Q: Which surface of the target does this antibody Fv cover?

A: The target is a bacterial glyoxalase/bleomycin resistance/extradiol dioxygenase family protein. The Fv covers a short helix bearing both hydrophobic and charged side chains, part of another helix, and nearby loops. All structures and binding effects here are computed, not measured.

Q: The target sequence is: MKLRPYLTYQGSCEAAIDLYKKAFNAELLTISRFEDLQNAELPDFMQRQILQATLRIGETVIRMCDCFGELNDPESERLSIAVECSTAEVEHAFAVLAEYGRVGIPLQKTGFSPCHGVVFDQFGVMWNFIASE

The starting design is: VH: DVQLQESGPSLVKPSQTLSLTCSVTGDSVSSGAWSWIRKFPGNRLEYMGYVILGDLTRYNPSLKSRISITRDTSKNQYYLDLNSVTTEDTATYYCANLDFYYWGQGTLVTVSA VL: DIVLTQSPATLSVTPGNSVSLSCRASQSVVDFLHWYQQKSHESPRLLIKYVSESVSGIPSRFSGSGSGTDFTLSINSVETEDFGMYFCQQVSQFPFTFGGGTKLEIK

In silico complex, binder last:
């Protein structure tokens, strides 16, 4: 049994992939689009949206897709993605995500981490950074 | 040939609801995806929202408490309702498909007392 | 919202010369960018989709290039029917947004 984050975007999934490549040096493993369903009645815009993508970040794989309707809560705090890496990696990724995102907790030393912070990226995904070294 | 044509009032009073109809010929409004766009004085275009299959909608956040986009498949039409208008809603309104190949001719709506 | 900045605001050109119109996005739109022409009293006309993809019925003198945040519409050998307004639009992130436009006029 394996758990993976599955992130849903509102047409911006490909832009999110580019952001995470910049923030995390992520590797795109697989990508499929709605056009792969071979439904000629879908408009071209919808056919280009991402049906499913997988992205490697360090030792973890995440799944990503687009949806066509409105999401109820674009910035949910109920779930977040914990990122455990070096202080240098935290500082870089946090700065990249914060540029067009919103800082929840500024990077700071804590009793459990030399560098901890929380940021919502521009797509509403909550990232919880916990430096291990 | 797909053709779209806007219809509705050219003058609406402040606080009223602006209601427009887009008539579609050459394609079915029950499939595909259908948009409303407006152009303000001064050449500023604003994407208002769309409706797609299953009656899923998405609205520009600047309008989401005031806007409704619906369709009537029996008439092959889709509609814009914009509530509580002000003079800032004066614009030329366009219907278009989501791929933007087909646009209506546009209709000027003036909001004035 | 993603802001699209078009430059120049106005471009004067003699027919037969070539021009380039710029569109810059405030953040990456990948390749989800369209170009439109709008003449007086007409609706917008899609010229180029997804940065560089051709649209049926559009003359080949129109071409697009760029990626990410910087995009260019090129018109090779401008003709008299090409004068009017040109808009870029991003469809990467909702709400979709348009640039402020470039007016192409006869010199």
């Amino acid at each position: 049994m394996k758990l993976r984050p599955y992130l849903t975007y509102q047409g911006s999934c490909e832009a999110a992939i580019d952001l995470y490549k910049k923030a995390f040096n992520a590797e795109l493993l697989t990508i499929s689009r709605f056009e792969d369903l071979q439904n000629a009645e879908l408009p071209d815009f919808m056919q280009r949206q991402i049906l499913q993508a997988t992205l490697r970040i360090g030792e973890t794989v995440i799944r990503m897709c687009d949806c066509f309707g409105e999401l109820n809560d674009p910035e949910s705090e109920r779930l977040s993605i914990a990122v455990e890496c070096s202080t240098a990696e935290v500082e870089h990724a946090f700065a990249v995500l914060a540029e067009y995102g919103r800082v929840g907790i500024p990077l700071q030393k804590t009793g459990f981490s030399p560098c901890h912070g929380v940021v919502f990226d521009q797509f509403g995904v909550m990232w919880n950074f916990i430096a291990s070294e | 040939d797909v053709q779209l044509q806007e219809s509705g009032p050219s003058l609406v009073k402040p606080s009223q609801t602006l209601s427009l109809t887009c008539s579609v010929t050459g394609d079915s409004v029950s499939s595909g995806a259908w948009s409303w766009i407006r152009k303000f004085p001064g050449n500023r275009l604003e994407y208002m929202g769309y409706v797609i299959l299953g009656d899923l909608t998405r609205y520009n956040p600047s309008l989401k408490s005031r806007i409704s986009i619906t369709r009537d498949t029996s008439k092959n039409q889709y509609y814009l309702d914009l509530n509580s208008v002000t003079t800032e809603d004066t614009a030329t309104y366009y219907c278009a498909n989501l791929d933007f190949y087909y646009w209506g001719q546009g209709t000027l709506v003036t909001v004035s007392a | 919202d993603i802001v699209l900045t078009q430059s120049p605001a106005t471009l004067s050109v003699t027919p037969g010369n070539s021009v380039s119109l710029s569109c810059r996005a405030s953040q990456s739109v990948v390749d989800f960018l369209h170009w439109y022409q709008q003449k007086s009293h007409e609706s917008p006309r899609l010229l180029i989709k997804y940065v560089s993809e051709s649209v049926s019925g559009i003359p080949s003198r129109f071409s697009g290039s760029g990626s990410g945040t910087d995009f260019t519409l090129s018109i090779n050998s401008v003709e008299t029917e090409d004068f009017g307004m040109y808009f870029c639009q991003q469809v990467s992130q909702f709400p979709f947004t348009f640039g402020g436009g470039t007016k192409l006029e006869i010199k």

How are residues named?

A: H: and L: mark the binder's heavy and light chains, and target residues have no prefix. Numbering is sequential along each chain, not by an antibody scheme. Each mutant is built on and compared with the reference, the best design so far.

Q: L:V91, in CDR-L3, rests against F45. Is L:V91L predicted to be a stronger binder, a weaker one, or no different?

A: A stronger binder, and it becomes the reference. Leucine still contacts F45, and L:Y50 gains a hydrogen bond to D44. The longer side chain probably fills the space beside the ring better.

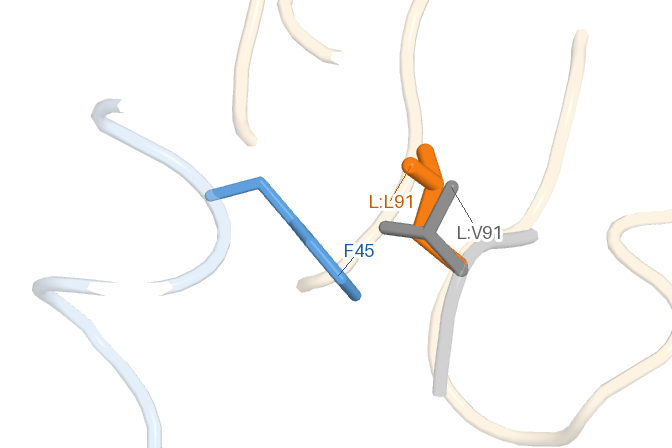
L:V91L beside F45, with the old side chain gray, the new one orange and target residues blue. Each close-up shows one of several predicted models, with close polar atoms joined by dashes; the text goes by what most predictions agree on, which may be fewer bonds.

Q: H:S31 contacts E41, H:L53 grazes it, H:Y59 grazes E70, and L:L91 meets F45. Should H:S31D/H:L53G/H:Y59F/L:L91G count as a gain-of-binding mutant?

A: No, it is predicted to lose much binding, and no reliable pose emerges. Glycine may leave a hole beside F45, and aspartate may repel E41, but their effects cannot be separated.

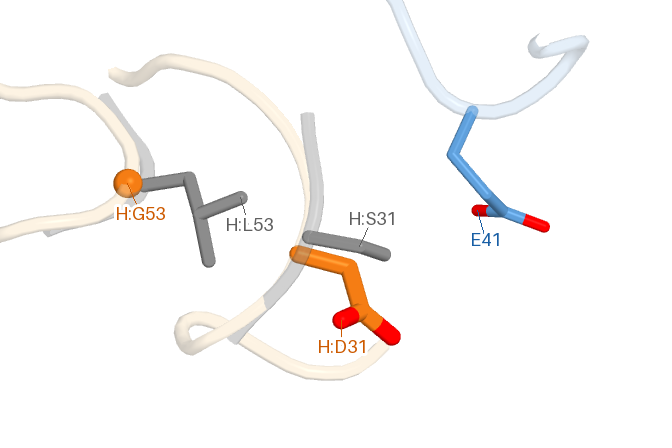
H:S31D and H:L53G near E41.

Q: H:I52 lies against M46 and F68, H:L98 against P43, F45 and M46, and both L:L91 and L:F96 against F45. Is binding gained or reduced with H:I52V/H:L98R/L:L91V/L:F96G?

A: Greatly reduced, by prediction, and the complex cannot be placed with confidence. Shrinking two neighbours of F45 and charging another plausibly spoils its hydrophobic pocket.

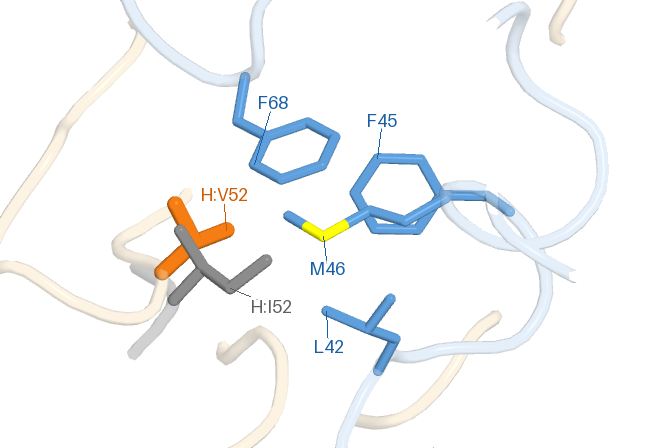
H:I52V with L42, F45, M46 and F68.

Q: H:G32 shares a backbone hydrogen bond with E41. H:D99 touches P43 and D44 and hydrogen-bonds to the backbone of D44 and F45. Which should bind more tightly, H:G32A/H:D99E or the reference?

A: The reference is expected to. Alanine only brushes E41, glutamate loses the bond to F45, and L:S26 loses its bond to Y100. Glutamate may be too long for this backbone, though alanine could share the blame.

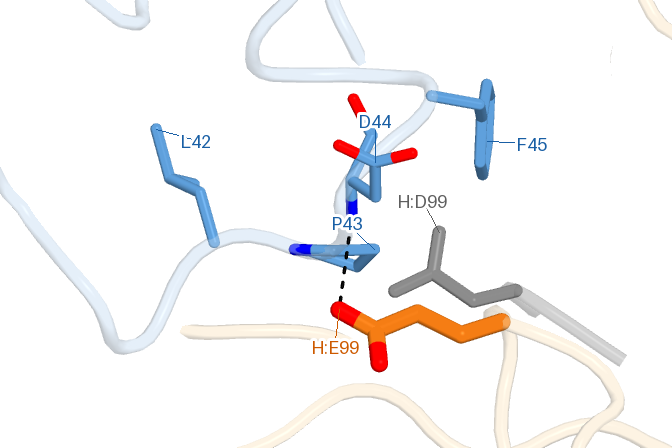
H:D99E with L42, P43, D44 and F45.

Q: L:L91 sits against F45. Will the target be bound less tightly after L:L91Y?

A: Yes, far less tightly in the prediction, with no dependable pose. Tyrosine is probably too bulky or too polar for a space that suits leucine.

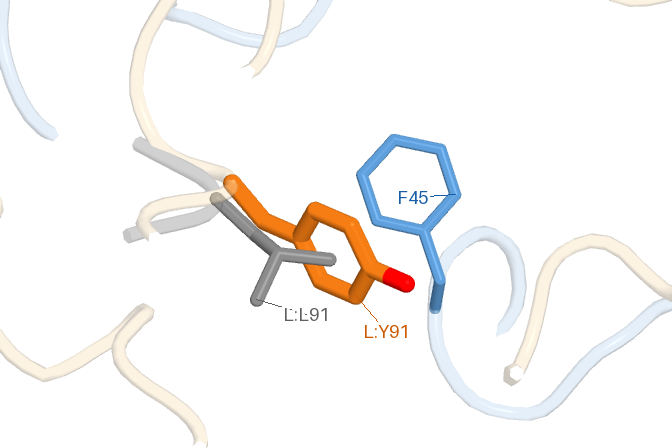
L:L91Y beside F45.

Q: L:F32, in CDR-L1, leans on E14. Does L:F32W make the binder stick better?

A: Yes, predicted binding improves, and the replacement is kept. Tryptophan hydrogen-bonds to E14 and reaches F45, R48 and Q49, while L:Q93 gains a bond to Q122. Its larger ring and NH donor apparently suit this partly polar rim, outweighing contacts lost elsewhere with E41, D44 and M46.

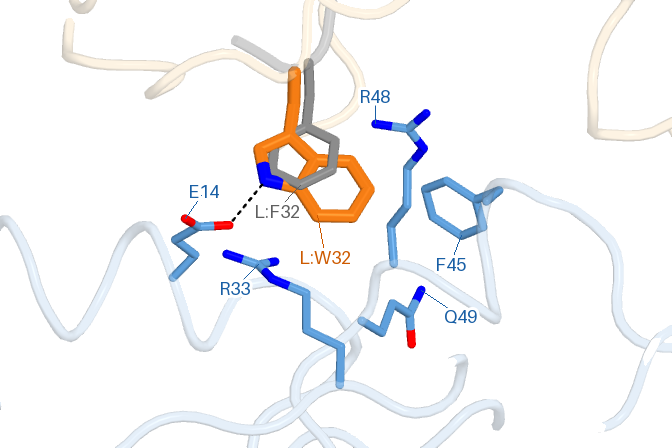
L:F32W with E14, R33, F45, R48 and Q49.

Q: H:Y50 hydrogen-bonds to the F68 backbone. L:Y50 bonds to the F45 backbone and touches R48, while H:L98 and L:L91 flank F45. Where does H:Y50W/H:L98P/L:Y50V/L:L91I fall: stronger, weaker or unchanged?

A: Much weaker, as modelled, and its pose is too uncertain to read contacts from. Proline may distort CDR-H3 while the other replacements reshape the surroundings of F45.

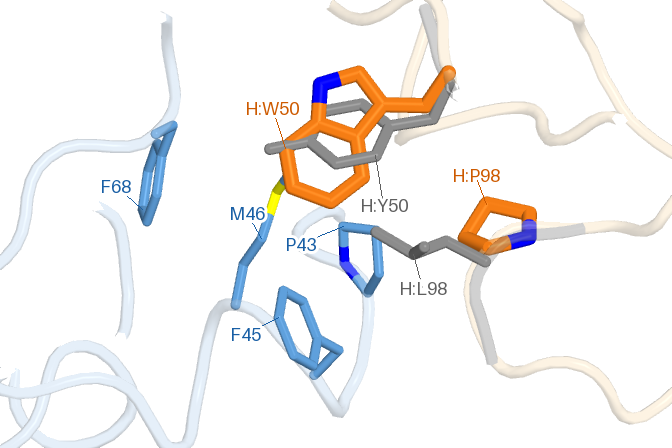
H:Y50W and H:L98P laid onto the earlier design's pose, near P43, F45, M46 and F68.

Q: L:S92, in CDR-L3, lightly touches G11, S12 and A15. Is L:S92N a gain-of-binding mutant?

A: No, it is predicted to lose binding. Asparagine makes the same faint contacts. L:Y50 regains its bond to D44, but L:Q93 loses Q122 and F123, so the extra bulk may displace that neighbour.

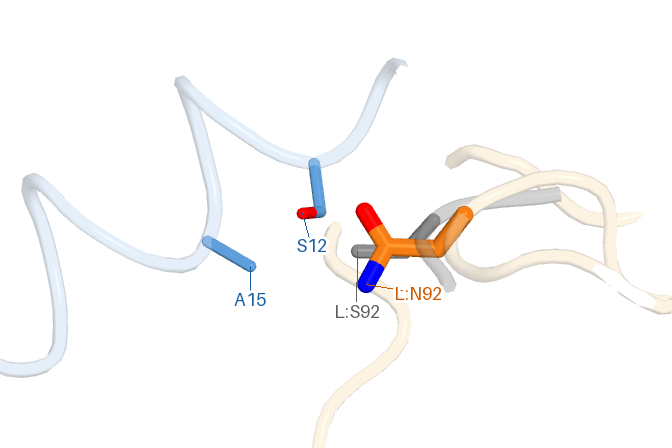
L:S92N near S12 and A15.

Q: Starting from that same lightly touching serine, is binding gained or reduced with L:S92R?

A: Computed binding is sharply reduced. Arginine meets A15 and forms a salt bridge with D18, and H:T57 gains a backbone bond to E70. However, H:R58 loses its salt bridge to E70, and L:S26 and L:Q27 lose their bonds to Y100 and Q122. Making room for arginine seems to shift the whole binder.

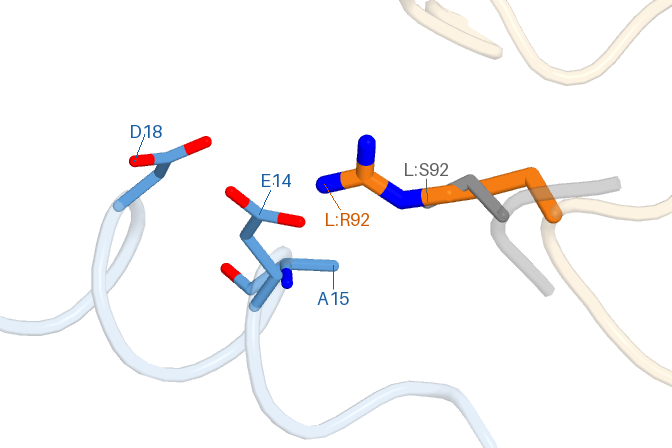
L:S92R with E14, A15 and D18.

Q: H:D99, in CDR-H3, holds the backbone of D44 and F45 but lies near the negative charge of D44. Which binds more tightly, H:D99N or the reference?

A: The reference, according to the prediction. Asparagine keeps the packing and hydrogen bonds and removes the repulsion, so the contacts do not explain it. Perhaps a carboxylate accepts those bonds more strongly.

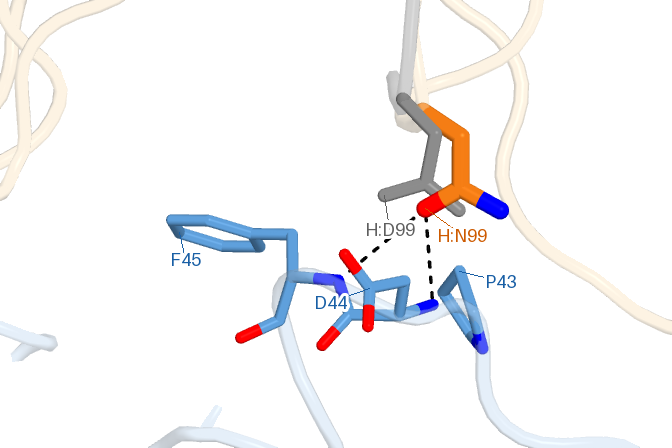
H:D99N with P43, D44 and F45.

Q: H:I52 contacts M46 and F68, while H:F100 has no lasting target contact. Will the target be bound less tightly after H:I52V/H:F100S?

A: No, it is predicted to be bound more tightly, and both replacements carry forward. Valine meets P43 and M46. H:A33 now reaches P43, H:Y50 reaches F45 and H:L53 reaches L42, although polar links to F68 and E70 disappear. The heavy chain may settle better onto the hydrophobic patch, but neither replacement can take sole credit.

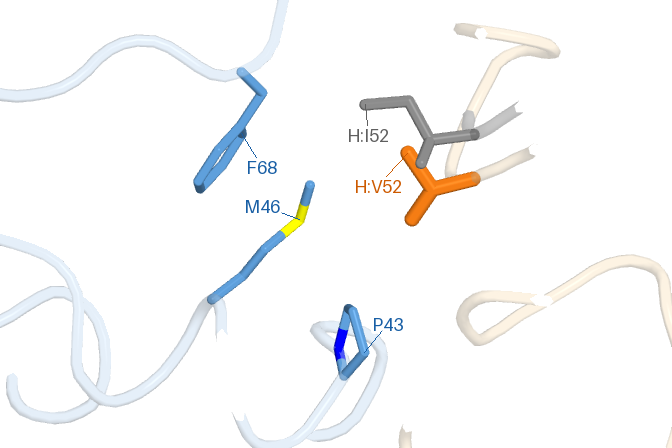
H:I52V with P43, M46 and F68.

Q: H:A33, in CDR-H1, rests on P43, and L:L91 on F45. Does H:A33Q/L:L91F make the binder stick better?

A: No, modelled binding is far worse. Glutamine touches P43 and F45, but phenylalanine finds no stable contact, and H:L98 loses F45. As with tyrosine, an aromatic ring at L:91 may overcrowd the pocket, though glutamine could contribute.

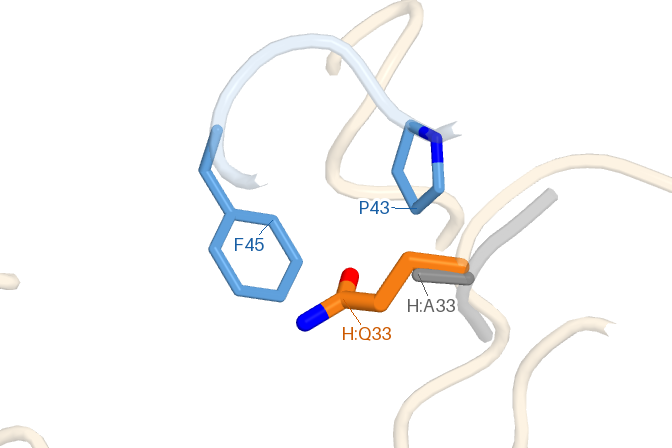
H:A33Q beside P43 and F45.

Q: H:L53, in CDR-H2, lies against L42 and F68. Is H:L53F stronger, weaker or unchanged?

A: Predicted binding is about unchanged, so the reference stays. Phenylalanine adds P43 and M46 to those contacts, while L:Y50 stops packing against D44. Wider contact alone need not bring a benefit.

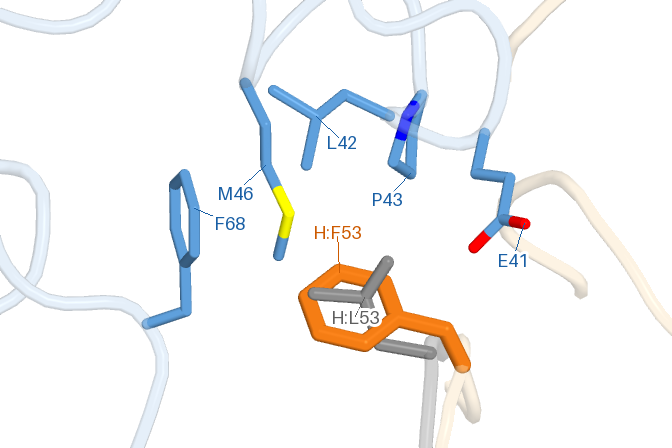
H:L53F with E41, L42, P43, M46 and F68.

Q: H:L53 still meets L42 and F68. H:Y101 touches and hydrogen-bonds to D44, L:D31 lies near the like-charged E14, and L:S92 skims G11, S12 and A15. Should H:L53F/H:Y101G/L:D31T/L:S92A count as gain-of-binding?

A: Yes, it gains predicted binding and becomes the reference. Phenylalanine again adds P43 and M46, alanine skims the same residues, and glycine and threonine make no persistent contact. H:A33, H:L56 and H:R58 gain contacts with F45, G69 and Q10 respectively, while L:K49 and L:Y50 release D44. Since H:L53F alone is neutral, the other replacements probably matter, perhaps partly by easing repulsion from E14.

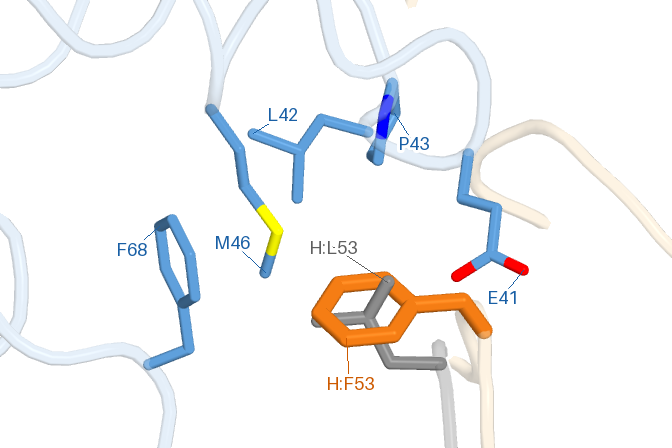
H:L53F in the combined mutant, with E41, L42, P43, M46 and F68.

Q: H:A33 touches P43 and F45, and L:W32 bonds to E14 while contacting F45, R48 and Q49. H:S100 has no stable contact, and L:A92 only faint ones. Is binding gained or reduced with H:A33S/H:S100D/L:W32R/L:A92S?

A: Reduced, in the prediction. Arginine forms a salt bridge with E14 and bonds to the R48 backbone, but gives up F45 and Q49 and approaches the positive R33. That trade may be the cause, as contacts at the other replaced positions are unchanged.

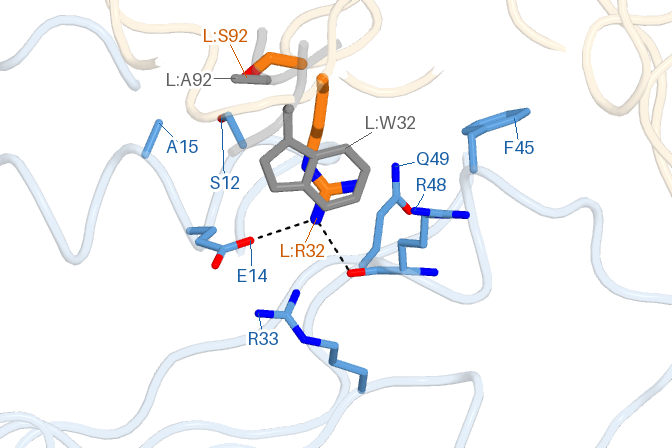
L:W32R and L:A92S with S12, E14, A15, R33, F45, R48 and Q49.

Q: H:Y50 sits against F45 and M46, and H:V52 against P43 and M46. Which binds more tightly, H:Y50F/H:V52P or the reference?

A: The reference is predicted to. Phenylalanine keeps only F45 and proline only M46, while H:F53 loses F68. Proline may bend CDR-H2, though the missing hydroxyl could also matter.

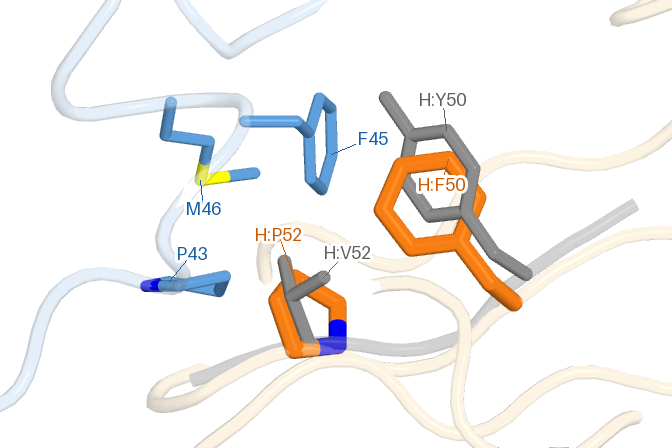
H:Y50F and H:V52P with P43, F45 and M46.

Q: Which design is best overall?

A: The one carrying H:I52V/H:L53F/H:F100S/H:Y101G/L:D31T/L:F32W/L:V91L/L:S92A. It is predicted to bind far better than the start, with a confidently modelled interface.

Its sequence is: VH: DVQLQESGPSLVKPSQTLSLTCSVTGDSVSSGAWSWIRKFPGNRLEYMGYVVFGDLTRYNPSLKSRISITRDTSKNQYYLDLNSVTTEDTATYYCANLDSGYWGQGTLVTVSA VL: DIVLTQSPATLSVTPGNSVSLSCRASQSVVTWLHWYQQKSHESPRLLIKYVSESVSGIPSRFSGSGSGTDFTLSINSVETEDFGMYFCQQLAQFPFTFGGGTKLEIK

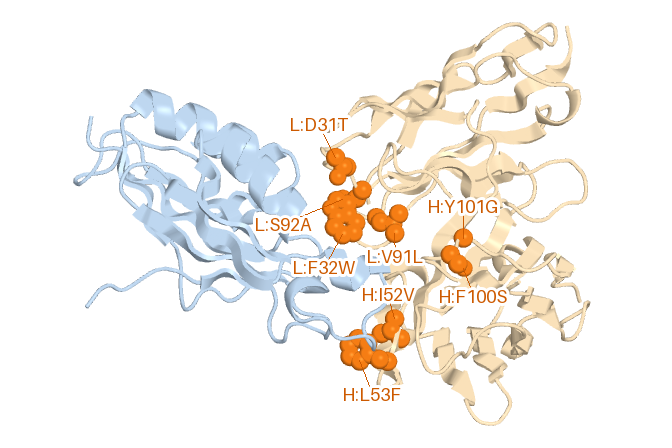
The final complex, with the target pale blue, the binder pale orange and side chains that differ from the start as orange spheres.

Q: What does this target want from a binder?

A: The predictions favor a snug hydrophobic enclosure for F45, built from H:A33, H:Y50, H:L98 and L:F96, with leucine at L:91. Nonpolar side chains at H:52, H:53 and H:56 cover L42, P43, M46 and F68.

At the rim, they favor tryptophan at L:32, which combines packing with a bond to E14, and aspartate at H:99 for the backbone of D44 and F45. Polar partners complete the edge: H:R58 with Q10, L:E53 with R48, and L:Q27 and L:Q93 with Q122.

They disfavor aromatic rings at L:91, larger side chains at L:92 even when a salt bridge results, and combinations that put holes, proline or arginine around F45.